# Substitutions in an antibody Fv against an Aspergillus inhibitor I9 domain

The starting design was an antibody Fv, made of a heavy (VH) and a light (VL) variable domain, with its binding loops resting against strands and loops of an inhibitor I9 domain-containing protein from Aspergillus. All structures and binding outcomes described here were predicted by computation, and none was measured in an assay.

Target, possibly one domain of the full protein: MKSLPTLFLGCLSLSFANPIVVTYPKDTPPSVLENAMKSVIDAGGRITHRFQLINGFSADAPESAVQQISVQSAKYNPTIENDLPVSIQ

Starting design: VH: QVQLEQSGAEVKKPGSSVKVSCKASGPIRGLTFFSWVRQAPGQGLEWMGRILPNLGVTNYAQKFQGRVTFTADKSTATSYMELRSLKSEDTAVYYCARSPGILPYEGMDVWGLGTTVTVSS VL: DIVMTQSPLSLPVIPGEPASISCRSSQSLVPILGHSTLDWYLQKPGQSPQLLIYLVSKRFSGVPDRFSGSGSGTDFTLTISRVEAEDVGVYYCLQDDIDSPATFGGGTKLEIK

Computed backbone of the complex, before any changes:
Amino acid sequence: MKSLPTLFLGCLSLSFANPIVVTYPKDTPPSVLENAMKSVIDAGGRITHRFQLINGFSADAPESAVQQISVQSAKYNPTIENDLPVSIQ
Amino acid sequence: QVQLEQSGAEVKKPGSSVKVSCKASGPIRGLTFFSWVRQAPGQGLEWMGRILPNLGVTNYAQKFQGRVTFTADKSTATSYMELRSLKSEDTAVYYCARSPGILPYEGMDVWGLGTTVTVSS
Amino acid sequence: DIVMTQSPLSLPVIPGEPASISCRSSQSLVPILGHSTLDWYLQKPGQSPQLLIYLVSKRFSGVPDRFSGSGSGTDFTLTISRVEAEDVGVYYCLQDDIDSPATFGGGTKLEIK
Repeated sequence: MKSLPTLFLGCLSLSFANPIVVTYPKDTPPSVLENAMKSVIDAGGRITHRFQLINGFSADAPESAVQQISVQSAKYNPTIENDLPVSIQ
Repeated sequence: QVQLEQSGAEVKKPGSSVKVSCKASGPIRGLTFFSWVRQAPGQGLEWMGRILPNLGVTNYAQKFQGRVTFTADKSTATSYMELRSLKSEDTAVYYCARSPGILPYEGMDVWGLGTTVTVSS
Repeated sequence: DIVMTQSPLSLPVIPGEPASISCRSSQSLVPILGHSTLDWYLQKPGQSPQLLIYLVSKRFSGVPDRFSGSGSGTDFTLTISRVEAEDVGVYYCLQDDIDSPATFGGGTKLEIK
């Protein structure tokens, strides 16, 4: 039984960040948005655009950040979109 | 498949208001948003504004700021456009259009058939 | 508001020939998620507008591959590689960054010679 190359295992950690958009209703406290962006950064993602009129941001984020945003801001009704193919036809 | 059903034609006097409805055939999901576009006789398309119902955000063209109000009723999947202080220049066909979201963006992929509003004394 | 200027205003073409429609913005269009939100719509006679191209160059579902879009910054082009009779109507560009007011170009009427 042969071990897998270390290089193969080391390549997985950041390849799972996906483009997302996170938005909140217009009356949501600013700290909720700031905490959501911090969760992305703390999880090793990055903020790609901060909207001006829309209360939200876009990011490259790992699933752990998405789950944390969903839990910590659930009472504020966030909407999370992702850039995944709908179907391959 | 989403379809947009608009309310019927209106004849209005100057100074009055009109409210046009736009009912989507399915529920308003995620960041789906609605735009209102008008076309005066023999003229081009004029963007009036958009509403993102689940965010409570509206965005109006400067020309209409202060005269127009968009609302939405998520329980009936219906968007509304109200234009106040009507003038003869407001005679036009008023279209509603749907965009499925911000990510992925696909523009206004579904359009209503339009609602003719005639403003005459 | 950003001003969108289309040219030409009227475009008579011979069936089977190519056509190009230009759209210029008064300022550089800000990309959202790596793409400028510049769209193209066709309004056939007596019909509602229909989406042709979104995000500068992406064809909407069901749009023939003879339609293509290109451009960046302030200059955008819709190209029809071989015009057909069903392509007649008025073409509009739209800039829309979702976060600010959108604007249409003035329109280009495509006609068969």

Residues are numbered sequentially along each chain. Binder residues carry the label VH or VL, and unlabelled residues belong to the target.

In the third heavy-chain loop, CDR-H3, VH L103 lay across P19, I20, V21, E81, N82 and D83, while VH I102 leaned on V21. Both hydrogen-bonded to E81 through their backbones. VH L31 in CDR-H1 covered T23, T79 and E81. In CDR-H2, VH L55 sat against T23 and Y24 and shared a backbone-to-backbone hydrogen bond with K26, while VH V57 and VH N59 met L53.

On the light-chain side, VL I32 in CDR-L1 rested on H49 and F51. VL D99 in CDR-L3 fitted against F51, Q52 and L53 and hydrogen-bonded to the backbone of Q52, L53 and I54. This design was the first baseline, meaning the best design so far, from which each mutant was made and against which it was judged.

1. Following VH N59R/I102L, the binder was predicted to bind less tightly. VH R59 met L53 as the asparagine had, and VH L102 kept both the V21 contact and the backbone bond to E81. VH L31 even gained a backbone bond to E81. The contacts therefore did not explain the decline, and the baseline was retained.

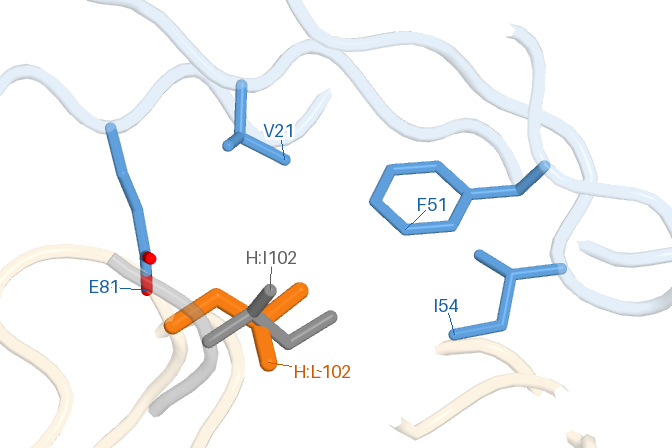
VH I102L is shown with V21, F51, I54 and E81, with the old side chain in gray, the new one in orange and target residues in blue. Dashes in these pictures mark polar contacts in a single prediction; the description keeps to bonds found in a majority of the models.

2. The next change was VH L31S/G56A, and the computed hold on the target was about the same. At VH 31, serine gave up the leucine's packing on T23, T79 and E81 for backbone and side-chain hydrogen bonds to E81, while VH I102 and VH L103 lost their bonds to that residue. VH A56, like the glycine, only grazed K26. The polar gains may have offset the losses. Neither substitution was kept.

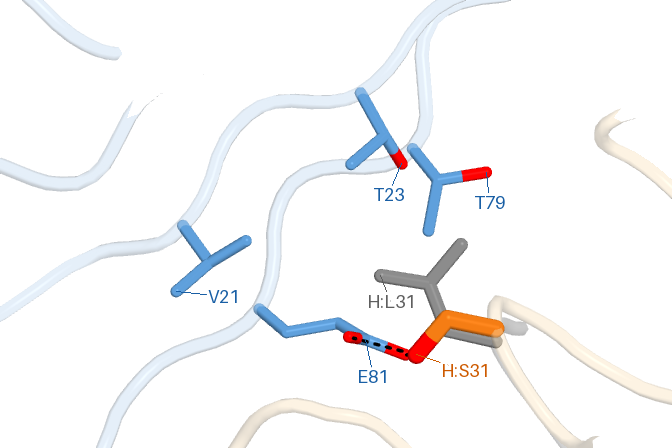
VH L31S is shown with target residues V21, T23, T79 and E81.

3. VH G56A with VL D99P made predicted binding much weaker. The mutant could not be placed reliably on the target and was discarded. VH G56 had scarcely met K26, whereas VL D99 had bonded to the backbone from Q52 to I54. A proline side chain cannot accept hydrogen bonds, which offered a plausible explanation, although that substitution was not tested alone.

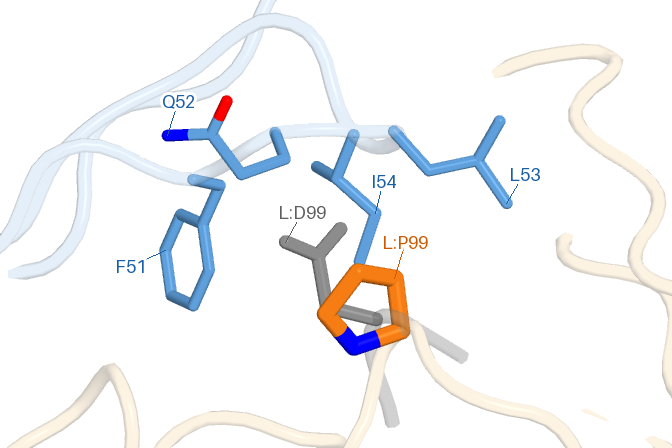
VL D99P, laid onto the earlier design's pose, is shown with F51, Q52, L53 and I54.

4. Modelled binding with VH N54Q/V57T improved. In CDR-H2, the longer glutamine brushed T79 as well as P25, and threonine, which resembles valine in shape but carries a hydroxyl, preserved the contact with L53. Between them, VH L55 gained packing on P25. The loop may have settled more closely, though neither substitution could be credited separately. This mutant became the baseline.

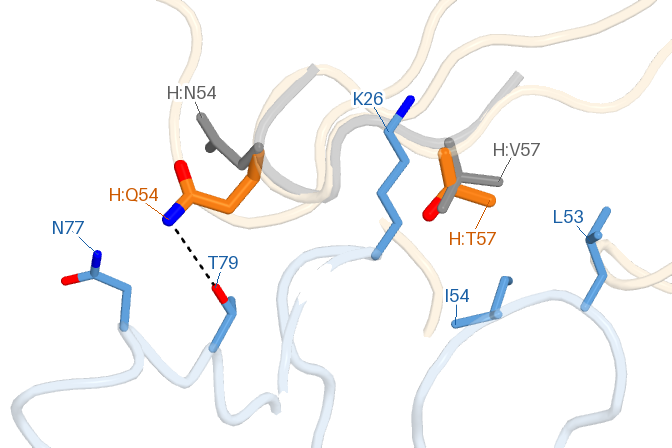
VH N54Q/V57T is shown with K26, L53, I54, N77 and T79.

5. Following VH P100S with VL I32L, the binder was expected to bind more tightly. The CDR-H3 proline had made no lasting contact, and the serine lightly touched E81. VL I32, by now only skimming H49, gave way to a leucine that skimmed F51. Such faint contacts did not account for the gain, although removing a proline might have let CDR-H3 relax. Both substitutions entered the baseline.

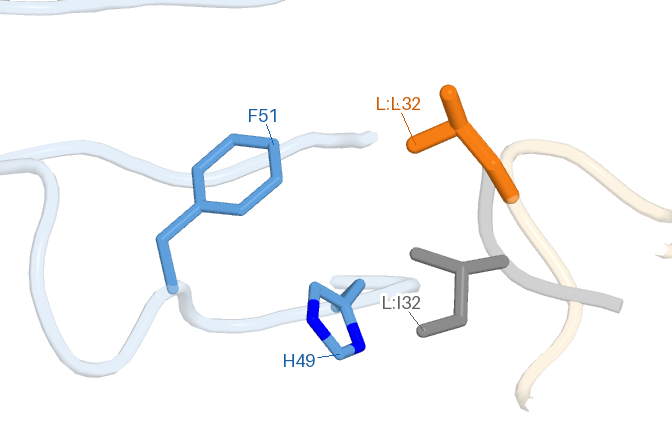
VL I32L is shown with target residues H49 and F51.

6. The change was VH G30Q/L31K/N59W/L103N, and the predicted hold was far looser. No dependable binding arrangement emerged. VH G30 had only grazed T79, but VH N59 had lain against L53, and the two leucines had covered much of the surface around V21, T23 and E81. Making both leucines polar may have removed important hydrophobic packing, although the effects of the four substitutions could not be separated. The baseline stood.

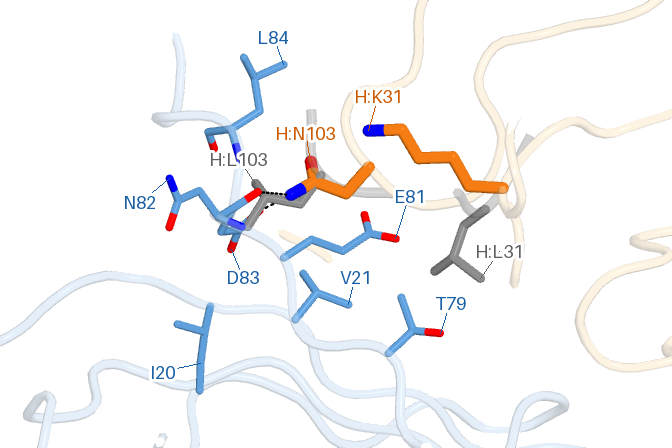
VH L31K/L103N is shown with I20, V21, T79, E81, N82, D83 and L84.

7. VH L55Q/T57F made computed binding weaker. Glutamine kept the backbone bond with K26 but exchanged the leucine's packing on T23, Y24 and P25 for hydrogen bonds to T23 and T79. Phenylalanine reached beyond L53 to K26, I54 and N55. Nearby, VH L52 gained packing on I54 and VH N59 lost L53. A polar group must shed water to bond at an interface, so the new bonds may not have repaid the lost packing, or the ring may have crowded its neighbours. The pair was dropped.

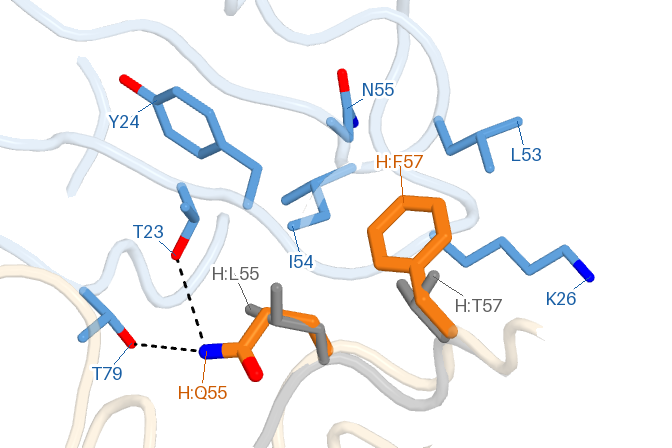
VH L55Q/T57F is shown with T23, Y24, K26, L53, I54, N55 and T79.

8. Predicted binding with VH Q54R/L103Q worsened greatly. Arginine turned a light touch on T79 into packing and a hydrogen bond, while VL L33 gained contact with V21 and VL I98 with I54. VH Q103 retained V21, the stretch from E81 to D83 and the backbone bond to E81, but no longer reached P19 or I20. That nonpolar patch probably suited leucine better than an amide, though the arginine could also have carried a cost. Neither substitution was kept.

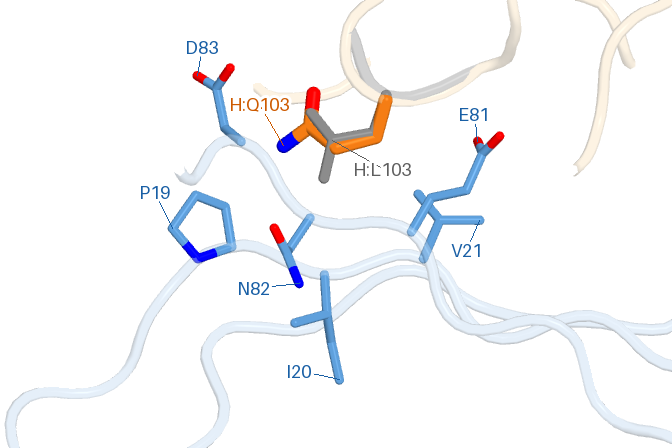
VH L103Q is shown with P19, I20, V21, E81, N82 and D83.

9. Following VH G30R/L31I with VL L32N/D99S, the binder was predicted to bind far less tightly. Its position was too uncertain for new contacts to be assigned. VH G30 and VL L32 had made only glancing contacts, whereas VH L31 had covered T23, T79 and E81, and VL D99 had held the backbone from Q52 to I54. Serine, shorter than aspartate and uncharged, may have been unable to sustain those bonds, but any of the substitutions could have contributed. The mutant was set aside.

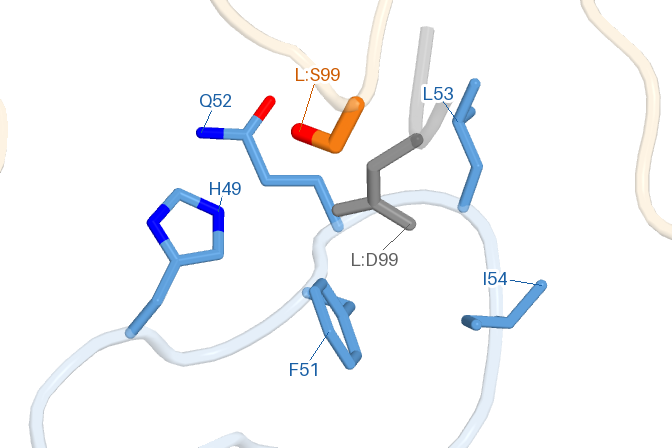
VL D99S is shown with H49, F51, Q52, L53 and I54.

10. The change was VH Q54Y/N59M, and the modelled hold was looser. Despite its size, tyrosine only brushed P25 and T79, as glutamine had. Methionine reached I54 in addition to L53, but VH T57 lost its own contact with L53. The longer side chain may have gained ground at its neighbour's expense, although the contacts gave no clear cause. The baseline was unchanged.

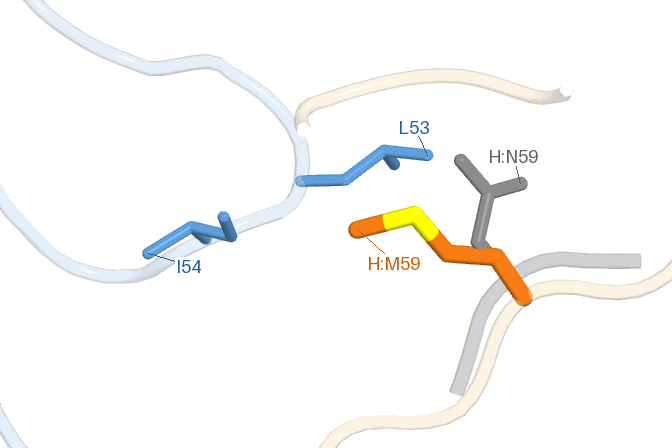
VH N59M is shown with target residues L53 and I54.

11. VH N59D with VL D99N made predicted binding much weaker. The mutant had no reliable placement and was rejected. Both substitutions nearly preserved shape, so charge and hydrogen bonding were the likelier causes. One introduced a negative charge beside the hydrophobic L53, and the other removed a carboxylate well suited to accepting bonds from the backbone NH groups of Q52, L53 and I54. Either or both could have been responsible.

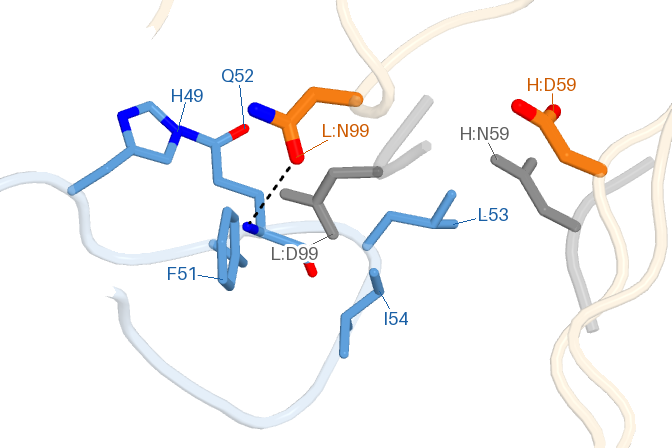
VH N59D and VL D99N are shown with H49, F51, Q52, L53 and I54.

12. Computed binding with VL H35Y/S36T held roughly steady. Neither CDR-L1 position made persistent contact with the target before or after substitution, which probably explained the tolerance. Elsewhere, VL L33 gained packing on S58 while VH L31 lost T23. The substitutions were not carried forward.

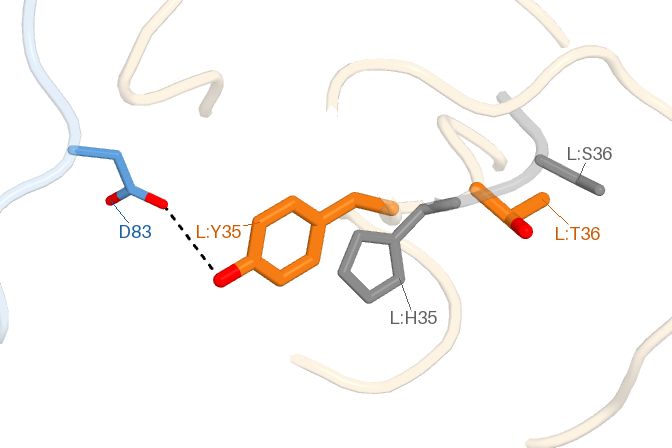
VL H35Y/S36T is shown with target residue D83.

13. Following VH F33I/L52I/G56D/S100E, the binder was expected to bind more tightly. VH I52 packed against I54, which the leucine had only grazed. VH D56 lightly touched P25 as well as K26, while VH I33, like the phenylalanine, made no lasting contact, and VH E100 gave up the serine's faint touch on E81. VL L33 gained packing on V21, but VH L31 lost T23, VH L55 lost P25 and VH L103 lost its backbone bond to E81. Closer hydrophobic packing and an acidic group near the positive K26 may have outweighed these losses, though no substitution was isolated. All four entered the baseline.

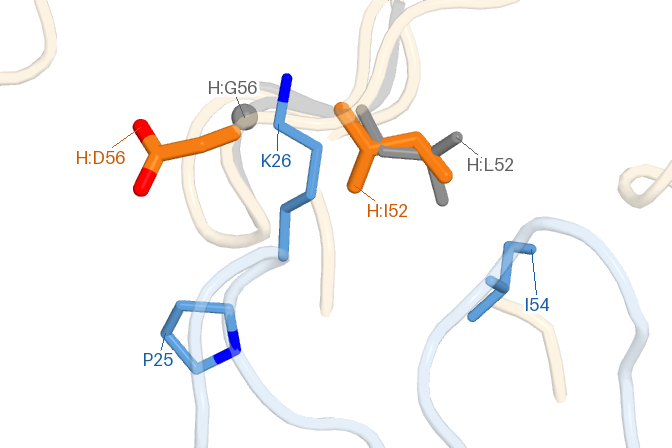
VH L52I/G56D is shown with P25, K26 and I54.

14. The change was VH P104S with VL H35K, and the predicted hold was neither clearly tighter nor looser. The CDR-H3 proline had skimmed N82 and D83, whereas serine bonded to E81 through both backbone and side chain. VH L103 regained its bond to E81 and VL L33 reached S58, but VH L31 lost its packing on E81. VL position 35 still made no regular contact. As in mutant 2, new bonds to E81 seemed merely to replace other interactions, and the baseline stood.

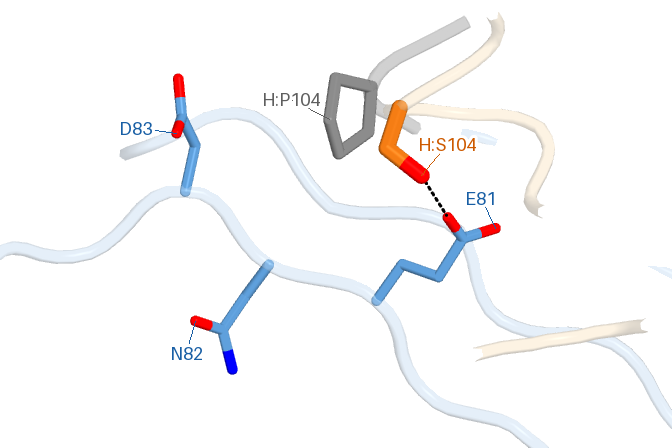
VH P104S is shown with target residues E81, N82 and D83.

15. VH P104S with VL V30P made no appreciable difference to modelled binding. This time the serine only brushed E81, suggesting that its hydrogen bonds in mutant 14 were not a robust feature. VH L103 again recovered its backbone bond to E81, while VH L31 lost packing on E81 and VL L32 on F51. Neither valine nor proline at VL 30 engaged the target steadily. The pair was not adopted.

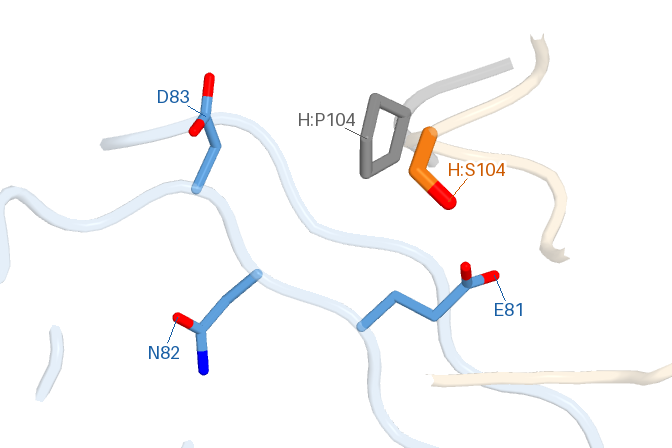
VH P104S in this mutant is shown with E81, N82 and D83.

The best design overall was mutant 13, which differed from the start by VH F33I/L52I/N54Q/G56D/V57T/P100E and VL I32L. It was predicted to bind far better than the starting design, and its interface was modelled with confidence.

Final design: VH: QVQLEQSGAEVKKPGSSVKVSCKASGPIRGLTIFSWVRQAPGQGLEWMGRIIPQLDTTNYAQKFQGRVTFTADKSTATSYMELRSLKSEDTAVYYCARSEGILPYEGMDVWGLGTTVTVSS VL: DIVMTQSPLSLPVIPGEPASISCRSSQSLVPLLGHSTLDWYLQKPGQSPQLLIYLVSKRFSGVPDRFSGSGSGTDFTLTISRVEAEDVGVYYCLQDDIDSPATFGGGTKLEIK

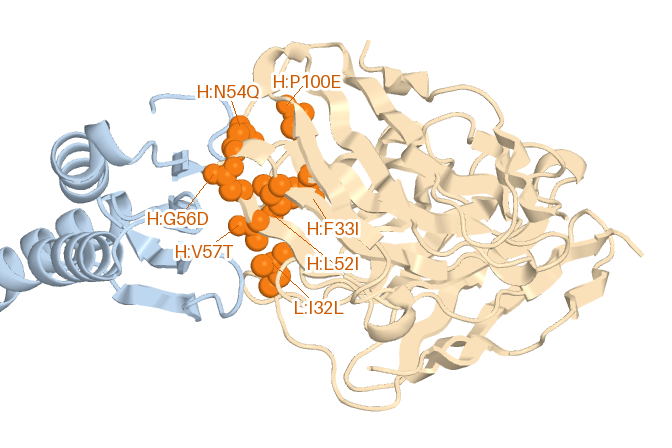
The whole final complex is shown with the target in pale blue, the binder in pale orange and the side chains that differ from the start as orange spheres.

The predictions favored a binder that combined aliphatic packing with hydrogen bonds to the target's backbone. The interface rested on VH L103 across P19 to V21 and E81 to D83, VH L55 against T23 and Y24 with its backbone bond to K26, and VL D99 against the backbone from Q52 to I54. Support came from VH I102 and VL L33 on V21, VH I52 on I54, VH N59 on L53 and VL L32 on F51. VH L31 covered T79 and E81, although serine was tolerated there.

Because substitutions always came in groups, the preferences at single positions remained inferences. The predictions favored keeping leucine at VH 55 and VH 103, aspartate at VL 99 and asparagine at VH 59, while adjusting their surroundings with isoleucine at VH 52, glutamine at VH 54, aspartate at VH 56, threonine at VH 57 and a polar residue in place of proline at VH 100. They disfavored mutants that made either of those two leucines polar, removed the VL 99 carboxylate, or placed bulky or charged side chains at VH 54, VH 57 or VH 59. Extra hydrogen bonds to T23, T79 or E81 brought no predicted advantage when they came at the expense of leucine packing.